The target was restriction endonuclease subunit S, possibly a single domain of it: MEEWKEYKISDVCKIRHGFAFKGAYFTNEKQPYICVTPGNFDIKGGFKLSKPKYYHGPIPNDYILNKDDLIVTMTDLSKDGDTLGYSAIIPQIRDITFLHNQRIGLVESIASNISKHFLYWVMRTPEYQKYIVNCCSGSTVKHTSPKLIGTYVFKAPDPETQEEIASLLNNLDAKIELNRRINDNLN

The starting design was a 67-residue minibinder: MEDEEDELREEARRDDEEVIERLNEYVSFLIQGGPSREEIRKVRREAIAELDRYLTNAERRLRRARR

The site was largely helical. Target L168, L169, L172 and I176 formed a hydrophobic strip beside F118, W121 and V122, with W4 and an acidic patch at one end and N179 to N187 at the other. The binder laid two helices along it, joined by a loop around position 35. Below, residues numbered above 67 belong to the target, and the rest to the binder unless stated otherwise. All structures and outcomes here were computed, and none was measured in an experiment. Each variant was compared with the reference, the best design up to that point.

V19->L/G34->H was expected to enhance affinity and became the reference. In the first helix, L19 kept the contact with I176 and also reached N179. In the loop, glycine had only grazed target W4, whereas histidine lay against both it and K155. Either mutation could have helped by covering more surface.

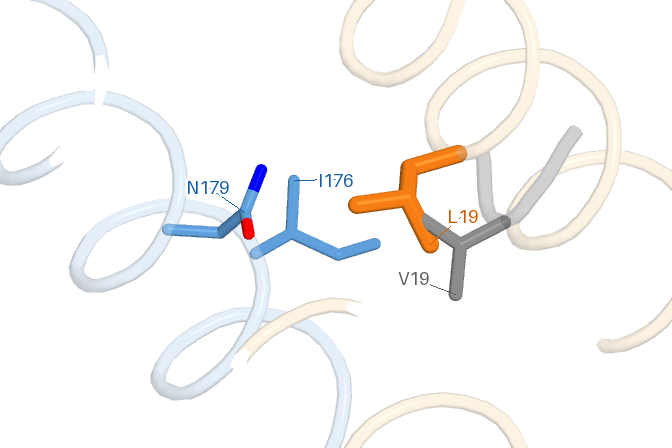
V19->L beside target I176 and N179, with the old side chain gray, the new one orange and target residues blue. Each close-up shows one of several predicted models, with close polar atoms joined by dashes; a bond that most other predictions lack is treated as absent in the text.

Y54->L/L62->I, both in the second helix, was expected to reduce affinity. Position 54 only brushed N179 with either residue, while I62 added I182 and L186 to the existing N185 contact. Elsewhere, L51 lost I176. The contacts did not clearly explain the decline.

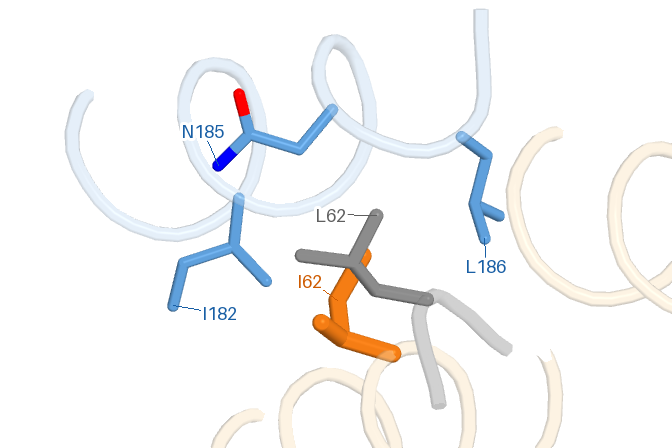
L62->I with target I182, N185 and L186.

R9->Q left predicted affinity about the same. Near the start of the first helix, a hydrogen bond to the L186 backbone gave way to one with N187, apparently an even trade at the target's very end.

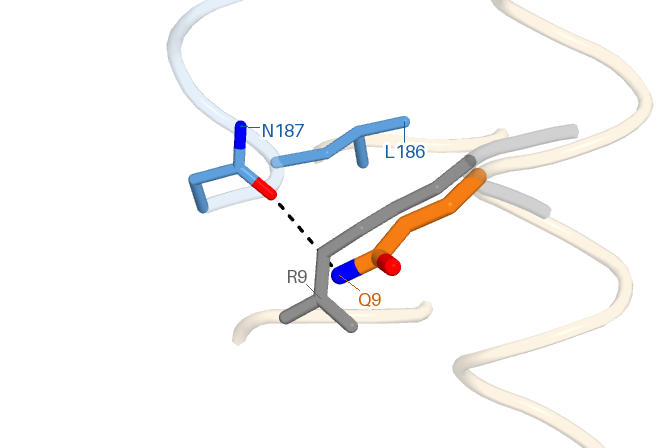
R9->Q near target L186 and N187.

For S28->P/L51->V, little change in affinity was expected. Serine had skimmed P126 and E127, and proline made no lasting contact. The shorter V51 kept K175 but let go of L172 and I176. New hydrogen bonds from Q32 to T125 and E127 may have offset that loss.

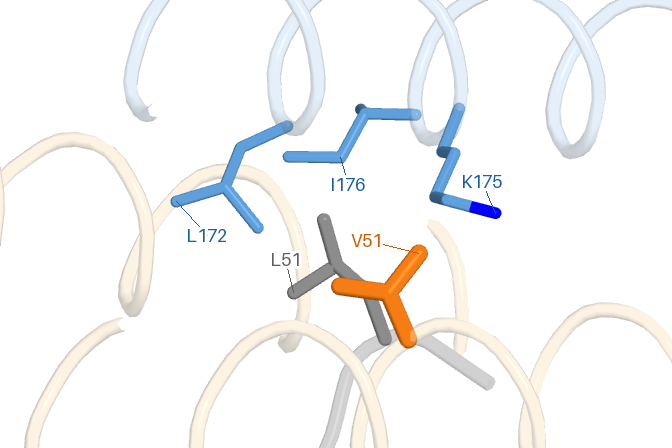
L51->V with target L172, K175 and I176.

V27->Y was expected to reduce affinity sharply. Tyrosine met the same W121, T125 and L169 as valine, but farther along the first helix A12, D16 and L19 lost contacts with N183 or N179. The bulky ring probably fitted this mostly hydrophobic spot poorly and shifted the helix.

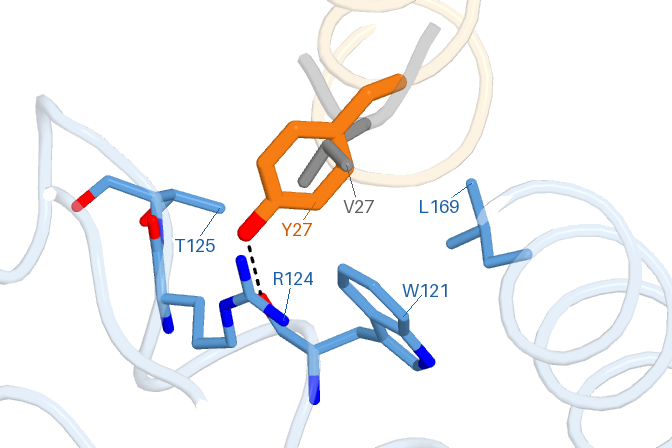
V27->Y among target W121, R124, T125 and L169.

With R44->K/A58->V, affinity was expected to fall. In the second helix, lysine stayed against L168 but lost arginine's hydrogen bond to the E164 backbone. Alanine had rested on I182, whereas valine made only glancing contact there and with N179 and N183. D16 and L19 also lost N179. Either mutation could have been responsible.

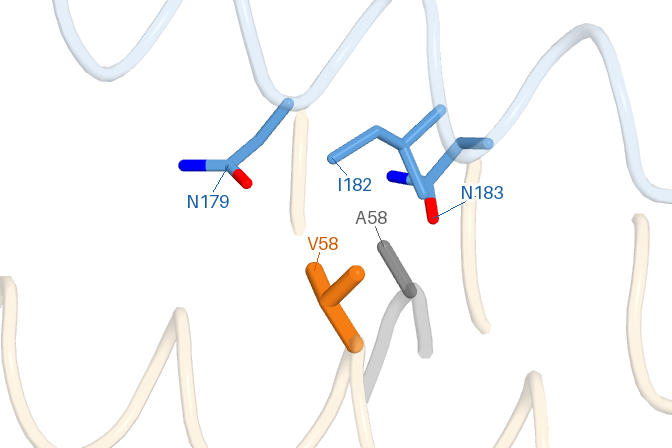
A58->V near target N179, I182 and N183.

L30->V/R61->E was expected to reduce affinity by a large margin. At the end of the first helix, V30 kept L169 but exchanged L168 for I165. Late in the second, E61 lost arginine's hydrogen bond to N183 and most of its contact with L186. A shorter side chain on the hydrophobic strip and a lost polar link were both plausible costs.

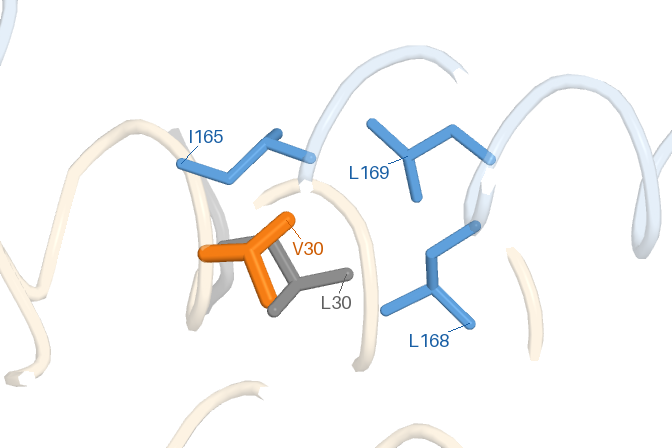
L30->V with target I165, L168 and L169.

R9->L made no appreciable difference to expected affinity. Leucine leaned on L186 instead of hydrogen-bonding to its backbone, again suggesting a tolerant position. R44 also lost its bond to E164, so that bond seemed dispensable here.

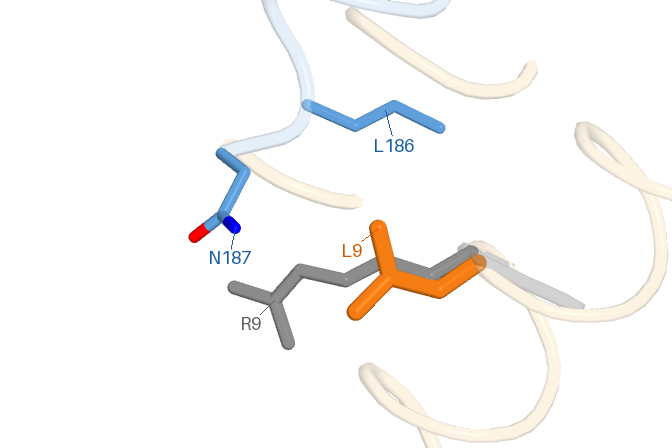
R9->L near target L186 and N187.

R37->K was likewise predicted to be neutral for affinity. At the start of the second helix, lysine kept the contacts with target E2 but gave up salt bridges to D158 and E160 and a hydrogen bond to T161. Such interactions often add little when they must compete with water, which may have applied here.

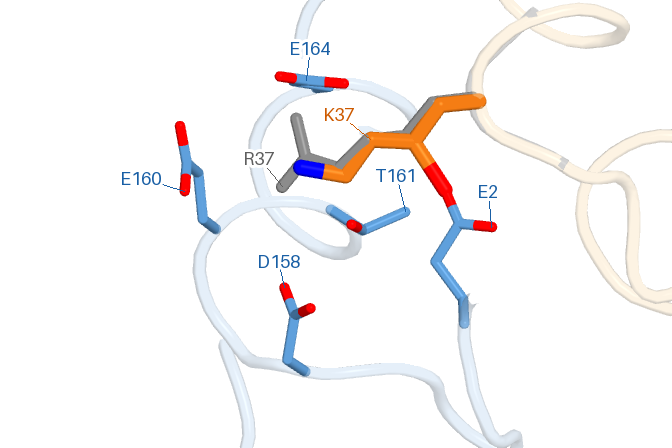
R37->K with target E2, D158, E160, T161 and E164.

A12->I/Y54->H was expected to leave affinity essentially unchanged. In the first helix, I12 added L186 to alanine's contact with N183, and H54 stayed as marginal to N179 as tyrosine had been. D15 gained hydrogen bonds to N179 and N183 while D16 lost its bond to N179, perhaps a balanced exchange.

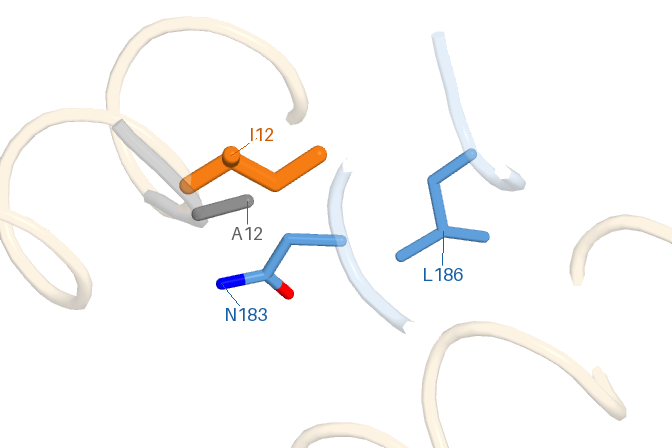
A12->I beside target N183 and L186.

L51->F was expected to enhance affinity, and it joined L19 and H34 in the new reference. From the middle of the second helix, phenylalanine touched the same L172, K175 and I176 as leucine. Its broad ring probably covered them more fully, although the earlier valine variant had shown no clear penalty for a smaller residue. L23 also regained L172, and D16 traded hydrogen bonds with N179 and N183 for a salt bridge to R180.

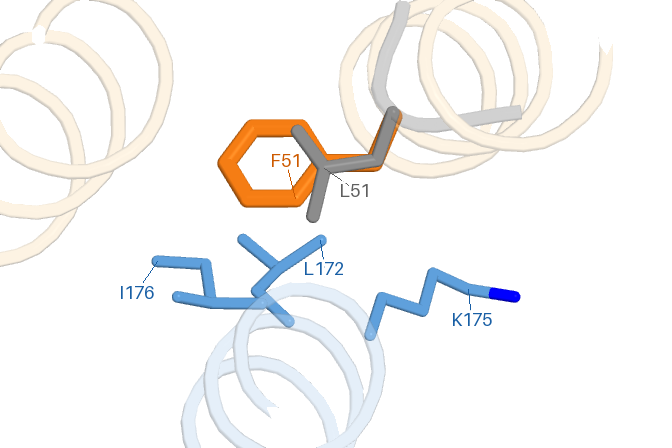
L51->F against target L172, K175 and I176.

V27->H/A47->L was expected to reduce affinity. Histidine kept valine's partners, reached R124 and hydrogen-bonded to the W121 backbone, while position 47 in the second helix still touched L172. However, D16 lost R180 and Y26 lost L172. As with tyrosine, a ring at position 27 may have been too bulky, though the larger L47 could also have contributed.

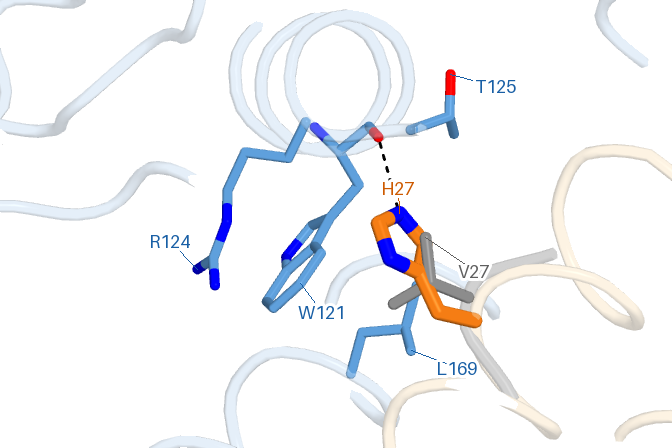
V27->H among target W121, R124, T125 and L169.

R37->K/L55->I had no clear effect on predicted affinity. Of arginine's network with target E2, D158, E160 and T161, lysine retained only the D158 salt bridge. In the second helix, I55 lost K175 but stayed against L178 and N179, which apparently sufficed.

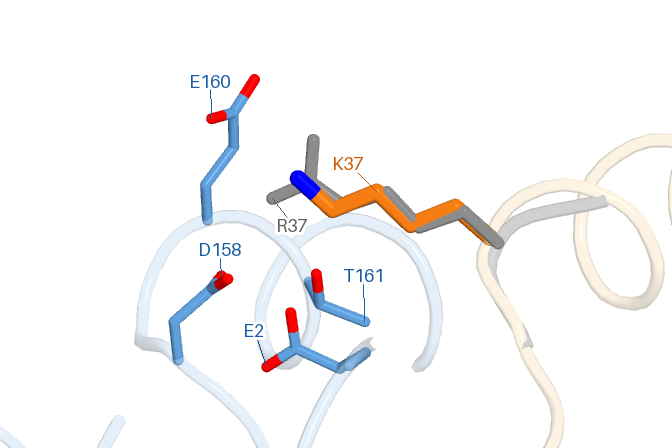
R37->K with target E2, D158, E160 and T161.

Affinity was expected to hold steady with R9->Q/L55->I. Glutamine touched L186 and bonded to N187 in place of the L186 backbone, and I55 again gave up only K175. Both results agreed with the earlier tolerance at these positions.

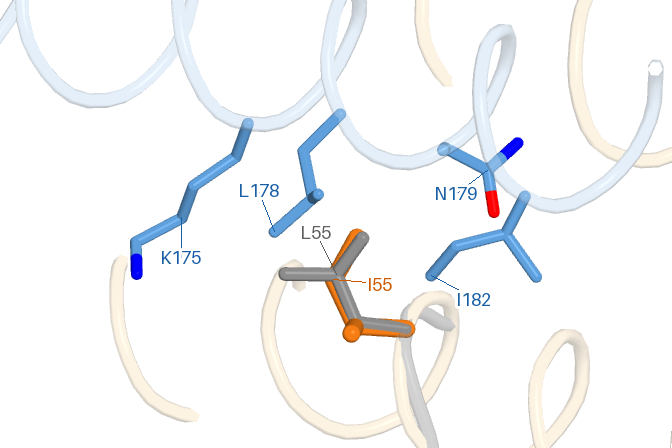
L55->I with target K175, L178, N179 and I182.

R9->Q/H34->G gave about the same expected affinity as the reference. Q9 made the same exchange as before, while the restored glycine lost K155 and most of its contact with target W4. Since R9->Q alone had been neutral, H34 seemed to add little. That pointed to L19 as the likelier source of the first gain, though it was never tested alone.

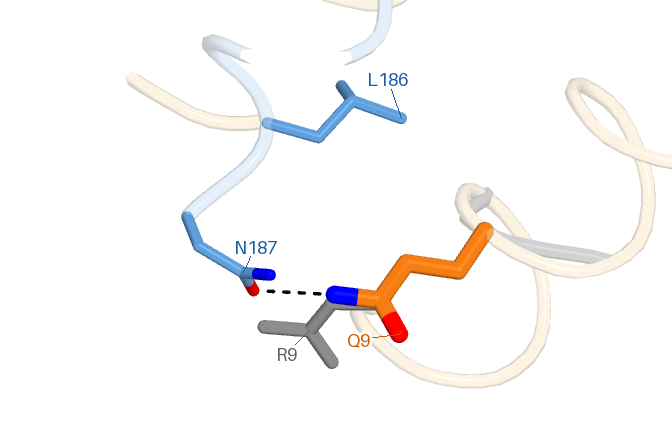
R9->Q beside target L186 and N187.

R37->K/I40->V was expected neither to enhance nor to reduce affinity. Lysine kept the backbone hydrogen bond to target E2 and the E160 salt bridge, but lost the other polar links. A turn along the helix, valine still reached I165, so isoleucine's extra carbon appeared unnecessary.

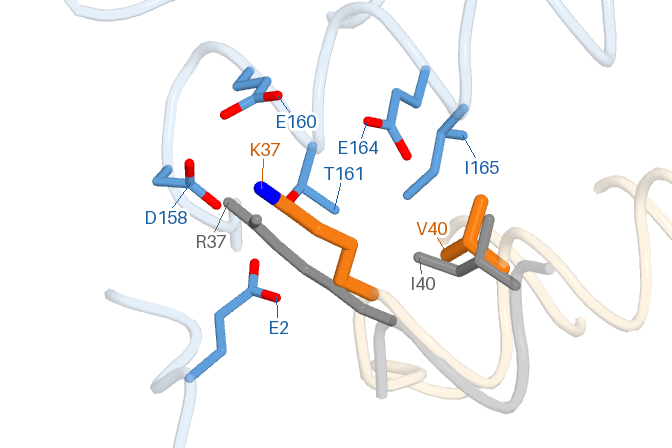
R37->K/I40->V with target E2, D158, E160, T161, E164 and I165.

The best design overall carried V19->L/G34->H/L51->F. It was expected to bind more tightly than the start, and its interface was modelled with confidence: MEDEEDELREEARRDDEELIERLNEYVSFLIQGHPSREEIRKVRREAIAEFDRYLTNAERRLRRARR

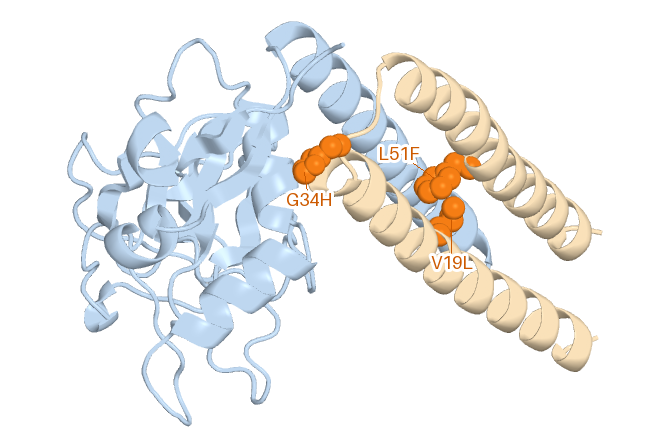
The final complex, with the target pale blue, the binder pale orange and the side chains that differ from the start as orange spheres.

The predictions favored a binder that covered the target's hydrophobic strip with closely fitted nonpolar side chains. Binder L23, V27, L30 and I31 formed the core against W121 and L168 to I176, although L23 and I31 were never varied. The clearest preferences were for phenylalanine at 51, over L172, K175 and I176, and compact valine at 27. Leucine at 19, reaching I176 and N179, was probably useful too. Positions 9, 34, 37, 40 and 55 tolerated the substitutions tried, even when salt bridges or hydrogen bonds disappeared.

The main thing to avoid was a bulky ring at 27. The predictions also argued against L30->V/R61->E in particular, and against R44->K/A58->V and Y54->L/L62->I, without showing which member of each pair was at fault. They therefore favored keeping leucine at 30 and 62, alanine at 47 and 58, and arginine at 44 and 61 as the cautious choice.